# Binding the cel operon regulator with a helical minibinder

The target is the negative transcriptional regulator of the cel operon from Enterobacterales, or possibly one domain of it. Its site is a mostly helical surface with a hydrophobic centre and polar edges.

Target sequence: MRRRAQAPHHASALLFQRLAMDLPASPSLDKLAHDSALRKETVIRAVKQDTGLTPASLINMARIEYAKTRLRAGDPIADVGYQAGFADQSHFHKTFVSYTAATPRQYAQSRSISDNK

Starting binder, 93 residues: SAMARDLGIMYAAIAQILLPIAGKMGLSREELERLASDRRGARELRRIARRYEPESPEERRLLERAEKLFDLADAVYRHLVRKEARERALGLR

Every structure and effect on binding described here comes from computational prediction rather than laboratory measurement.

Target Phe16, Ala20, Met61 and Ala62 form the centre, with Asp50 and Thr51 at one edge and Glu65 and Tyr99 at another. The binder lays helix 4 across the centre, while helix 1 reaches target Phe16, Asp50 and Thr51. Each variant is made from the best design so far and compared with it.

## The hydrophobic centre and the start of helix 1

The Arg5Lys/Leu69Tyr variant is predicted to bind less well than the starting design. Binder Leu69, on helix 4, rests against target Phe16 and Ala20, while Arg5, on helix 1, only grazes target Gln49 and Asp50. The variant has no reliable placement on the target. Tyrosine may be too bulky for the leucine's space, but its effect cannot be separated from the lysine's.

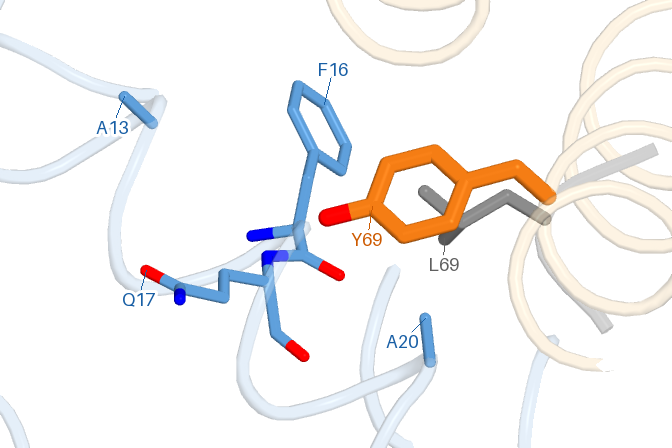
Leu69Tyr near target Phe16 and Ala20, with the old side chain in gray, the new one in orange and target residues in blue. Only one of the repeated predictions is pictured each time, with dashes for its possible hydrogen bonds; a bond that most other predictions lack is treated as absent in the text.

Applied to this binder, Arg5Tyr/Leu72Ala is predicted to be detrimental to binding. Binder Leu72 sits among target Phe16, Met61 and Ala62. Alanine would probably leave that hydrophobic space underfilled, although the new contacts are uncertain and position 5 changes too.

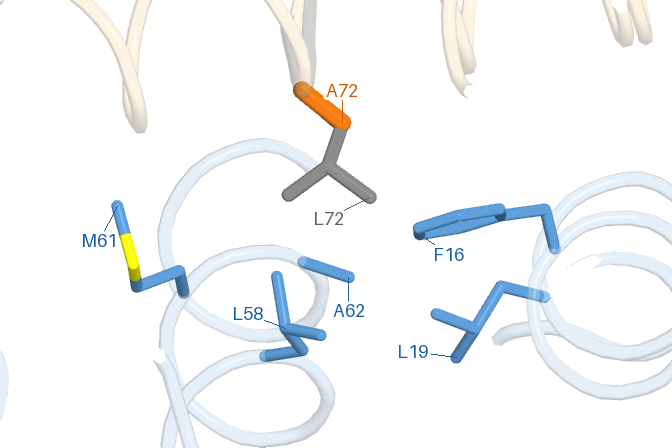
Leu72Ala, overlaid on the earlier pose, among target Phe16, Met61 and Ala62.

Arg5Pro/Asp6Gly/Ala75Ser makes for a worse predicted binder. Binder Asp6 lies against target Thr51, and binder Ala75 against target Glu65. No dependable pose emerges for the variant. Proline and glycine both tend to destabilize helices, so the pair may loosen the start of helix 1.

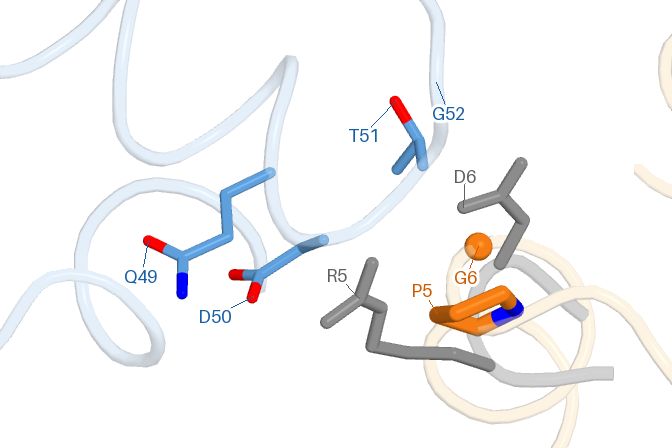
Asp6Gly and Arg5Pro, overlaid on the earlier pose, beside target Gln49, Asp50 and Thr51.

The Arg5Ser/Val76Leu/Arg82Met replacements reduce computed affinity. Binder Val76 touches target Leu53 and Met61, and binder Arg82 hydrogen bonds to the backbone of target Tyr99. Leucine needs more room, and a methionine side chain cannot donate that bond. With the variant's placement unresolved, no single replacement can be blamed.

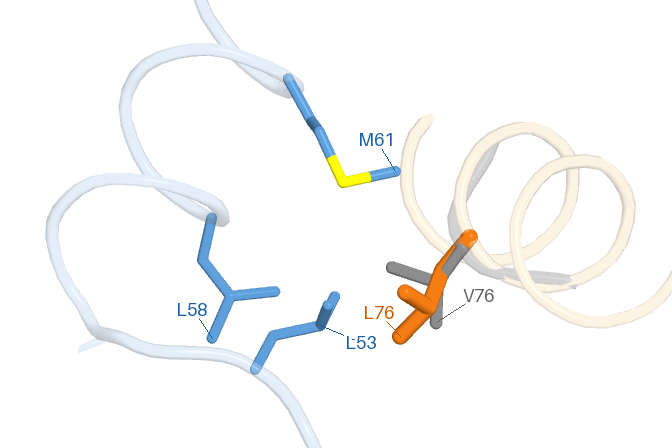
Val76Leu, overlaid on the earlier pose, near target Leu53, Leu58 and Met61.

In modelled binding, Asp6Ala/Lys68Arg/Val76Ile underperforms the best design so far. Binder Lys68 lies against target Ala20 and hydrogen bonds to its backbone. Arginine keeps the charge but has a broader tip, which may fit differently. The other two replacements also alter contacting residues, and no trustworthy pose distinguishes their effects.

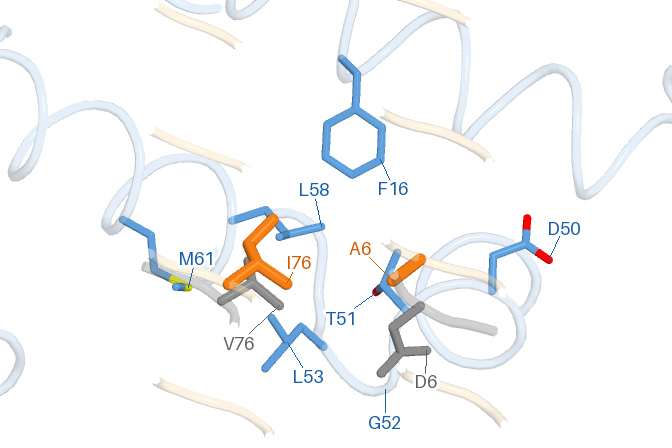
Val76Ile and Asp6Ala with target Asp50, Thr51, Leu53 and Met61.

## The flanks of the interface

Arg82Leu is predicted to be neutral for binding. Far along helix 4, the binder loses its hydrogen bond to target Tyr99, and leucine finds no lasting contact in exchange. Because this replacement comes alone, it suggests that the bond contributes little in this design. The arginine is kept.

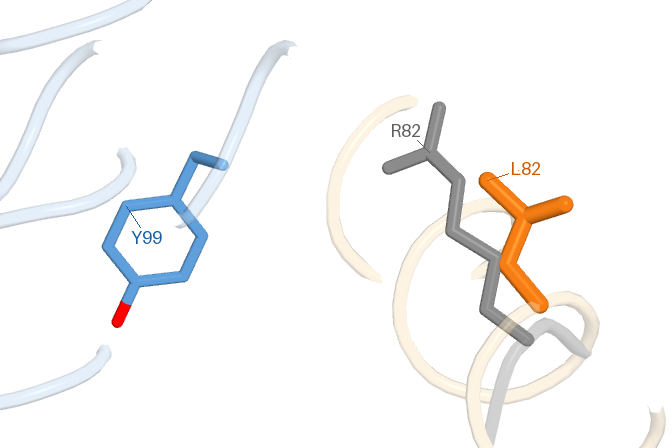
Arg82Leu beside target Tyr99.

Against the target, Arg5Gln/Asp6Arg is expected to make a worse binder. The original residues lie by target Gln49, Asp50 and Thr51, and the new ones cannot be placed with confidence. A positive charge at binder position 6 might seem suited to nearby target Asp50, but the binder also gives one up at position 5. The contacts do not explain the result.

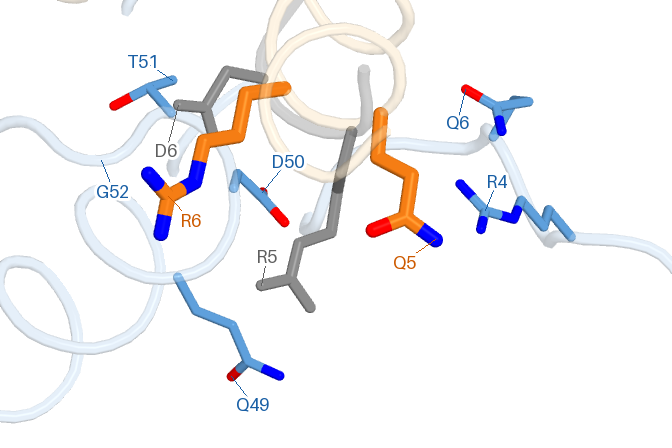
Asp6Arg and Arg5Gln near target Gln49, Asp50 and Thr51.

The Lys68Tyr replacement lowers predicted affinity. The binder's lysine offers target Ala20 both a flexible hydrocarbon stem to touch and an amino group for a backbone hydrogen bond. A rigid aromatic ring probably cannot reproduce that arrangement, and the variant has no well-defined bound position.

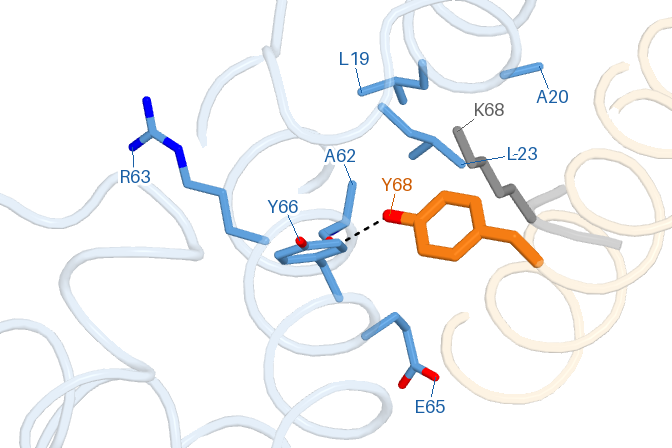
Lys68Tyr among target Leu19, Ala20, Leu23 and Tyr66.

The Leu69Met/Asp74Trp variant falls short of the best design so far in computed binding. Binder Asp74 has no consistent target partner, whereas Leu69 covers target Phe16 and Ala20. Flexible methionine may cover them less snugly, or the large tryptophan may interfere, but the variant's geometry is too uncertain to tell. The starting design remains the reference.

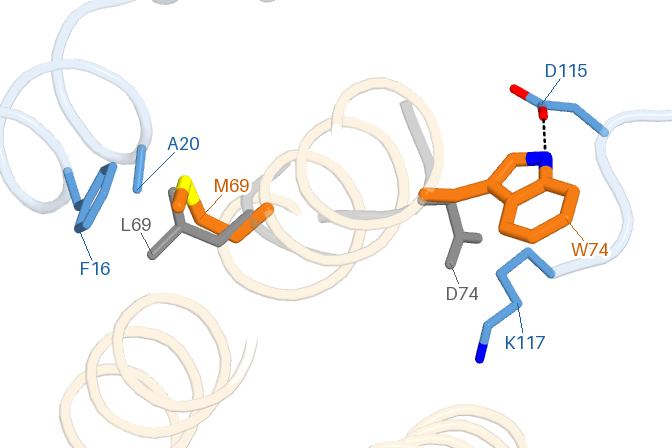
Leu69Met and Asp74Trp with target Phe16, Ala20, Asp115 and Lys117.

Applied to this binder, Arg65Ile is predicted to be beneficial. Both the old and new side chains, on helix 4, lie against target Ala20 and Met21. Those partners are nonpolar, so a compact hydrophobic residue plausibly suits them better than a long, charged one. An interface can thus improve without acquiring new partners. Ile65 is carried forward.

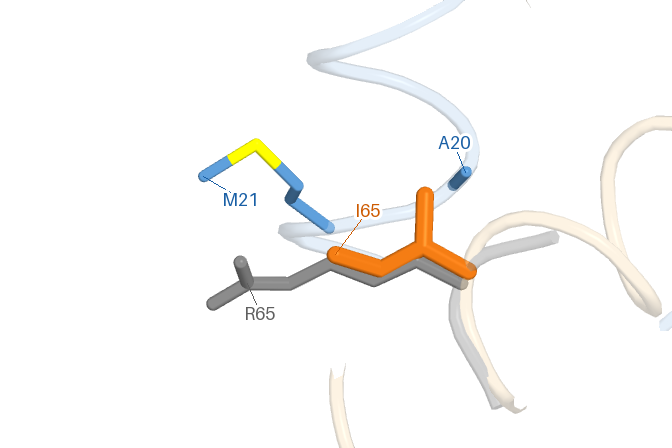
Arg65Ile against target Ala20 and Met21.

## Helices 1 and 4 around target Thr51

Asp6Glu/Leu80His makes for a far better predicted binder. The longer Glu6 reaches target Asp50 as well as Thr51. On helix 4, Leu80 only brushes target Thr51 and Leu53, whereas His80 hydrogen bonds to the backbone of Thr51 and rests on target Gly52. Accessible backbone at the start of a loop may favor such a polar partner, though neither replacement is tested alone.

Elsewhere, binder Arg5 gains a hydrogen bond to the backbone of target Gln49, and binder Ala13 and Ala75 meet target Pro8 and Met61, respectively. Both replacements are carried forward.

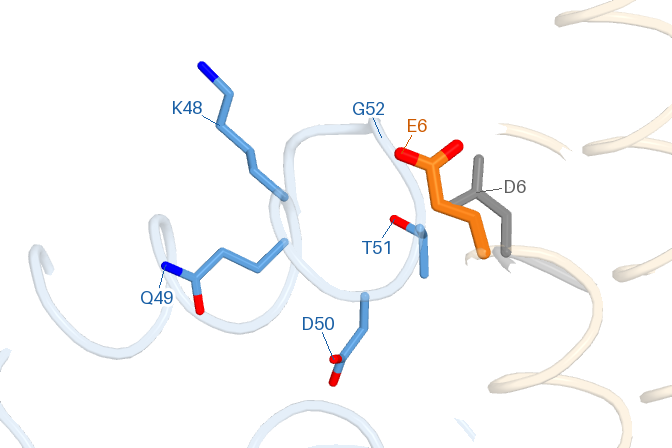
Asp6Glu beside target Gln49, Asp50 and Thr51.

The Met10Gly/Lys68Met/Ala75Gly replacements sharply reduce modelled affinity. Binder Met10 contacts target Phe16 and Thr51, binder Ala75 contacts target Met61 and Glu65, and binder Lys68 bonds to target Ala20. No credible pose is found for the variant. The glycines remove packing surface and may weaken both helices, while methionine lacks lysine's amino group, so several losses may add together.

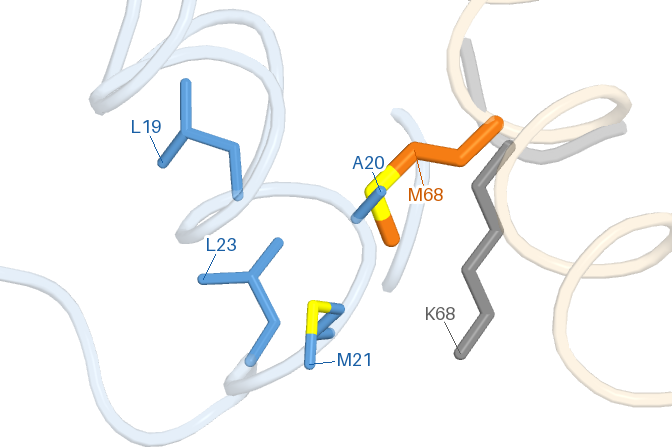
Lys68Met, overlaid on the earlier pose, near target Leu19, Ala20 and Met21.

The Ala2Pro/Glu6Ala/Ala13Val variant outperforms the best design so far in predicted binding. All three replacements lie on helix 1, and the pose shifts. Pro2 lightly touches target Asp50 through Gly52, where Ala2 has no stable contact. Ala6 keeps the contact with target Thr51 and forms a backbone-to-backbone hydrogen bond with Asp50, perhaps because a small, uncharged residue can approach more closely. Alanine here also appears in an earlier losing combination, so context may matter.

Binder residue 13 moves from target Pro8 and Phe16 to target Ala13 and Gln17, and binder Ile9 trades target Pro8 for His9, Ser12 and Ala13. Binder Leu72 and Val76 lose touch with target Leu58 and Leu53, respectively. The gain belongs to the three replacements together, and all are carried forward.

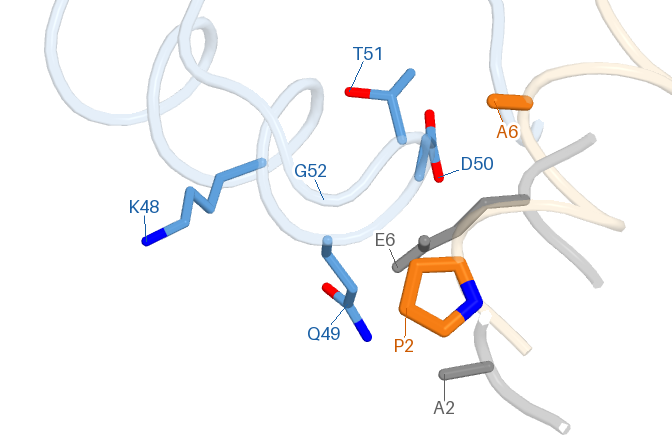
Glu6Ala and Ala2Pro beside target Asp50, Thr51 and Gly52.

## The target's Phe16 face and acidic edges

Gln16Glu/Ala36Thr/Val76Ile is predicted to leave binding about the same. Binder residue 16 only skims target Gln17 in either form, and residue 36, on helix 2, makes no persistent contact. Binder Val76 touches target Met61, whereas Ile76 touches Phe16 and Leu58, apparently an even exchange of hydrophobic partners. These replacements are not kept.

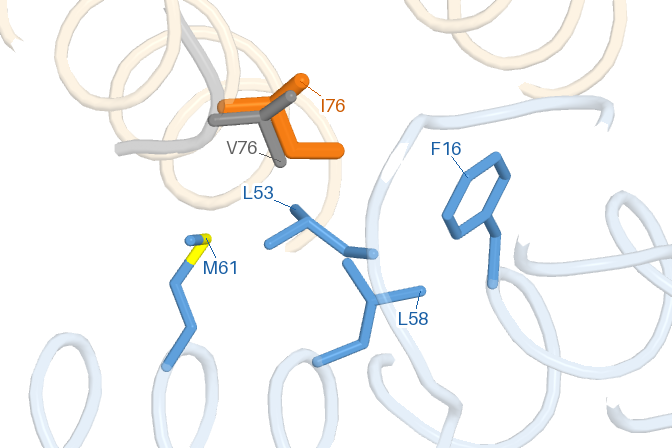
Val76Ile among target Phe16, Leu53, Leu58 and Met61.

Arg5Val/Ile9Glu/Lys68Arg is expected to make a far worse binder. Binder Ile9 nestles among target His9, Ser12, Ala13, Phe16 and Asp50. Glu9 retains only the packing against Phe16 and brings a negative charge close to Asp50, a likely source of repulsion.

Binder Val5 touches target Asp50 but lacks arginine's bond to Gln49, and binder residue 68 leaves target Ala20 for Leu23 and Tyr66. The binder also loses the Ala6 backbone bond and the contact of Leu72 with target Phe16. New contacts with target Thr51 and Leu53 evidently do not compensate, and the cost cannot be assigned to one replacement.

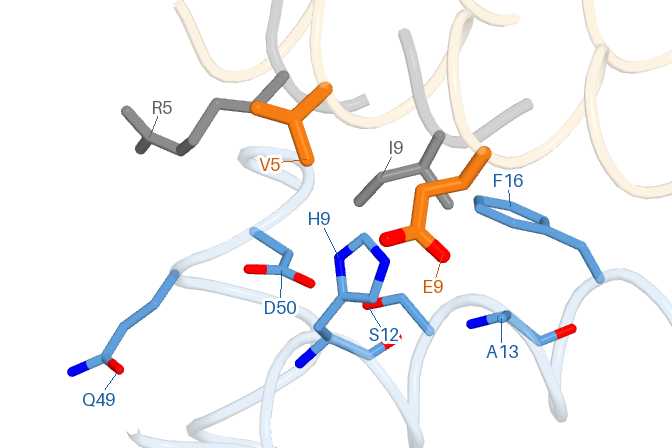
Ile9Glu and Arg5Val with target His9, Phe16, Gln49 and Asp50.

The Asp71Glu/Arg82Ile replacements reduce predicted affinity. Binder residue 71 stays negatively charged and close to target Glu65, while Ile82 gives up arginine's hydrogen bonds to the backbones of target Ser98 and Tyr99 and gains no steady partner. Since Arg82Leu is neutral in the starting design, the longer acid may be responsible, or Arg82 may matter more in the shifted pose. Neither replacement is kept.

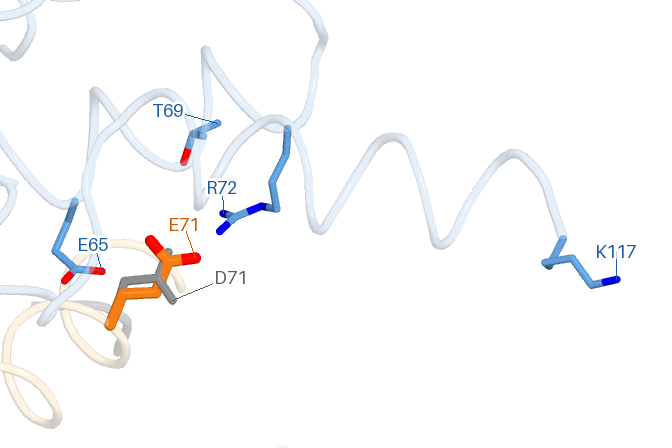
Asp71Glu near target Glu65, Thr69 and Arg72.

## The whole interface

The best design overall carries Ala2Pro/Asp6Ala/Ala13Val/Arg65Ile/Leu80His. It is predicted to bind far better than the start, and its interface is modelled with confidence.

Final sequence: SPMARALGIMYAVIAQILLPIAGKMGLSREELERLASDRRGARELRRIARRYEPESPEERRLLEIAEKLFDLADAVYRHHVRKEARERALGLR

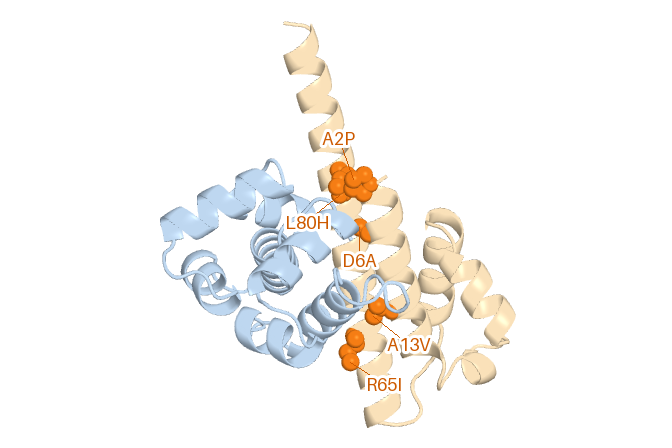
The final complex, with the target in pale blue, the binder in pale orange and side chains that differ from the start as orange spheres.

The predictions favor a hydrophobic face built from two helices. Binder Ile9, Met10, Leu69 and Leu72 surround target Phe16, while binder Leu72, Ala75, Val76 and His79 cover target Met61. Binder position 76 appears to accept valine or isoleucine in the final pose. At position 65, isoleucine against target Met21 is the one gain traced to a single replacement.

At the edges, the favored design hydrogen bonds to the target's backbone: binder Arg5 to Gln49, Ala6 to Asp50, His80 to Thr51, Arg61 to Met21, and Arg82 to Ser98 and Tyr99. This points to polar side chains at positions 5 and 80, and to a small residue at 6 when accompanied by Pro2 and Val13. Lysine is the best-supported choice at binder position 68, although only tyrosine is compared with it in isolation.

The predictions argue against glycine in the contacting helices, a smaller residue at 72, a bulky ring at 69, and an acid at 9 beside target Asp50. Each of these warnings comes from combined replacements, so they are less certain than the lessons at positions 65 and 68.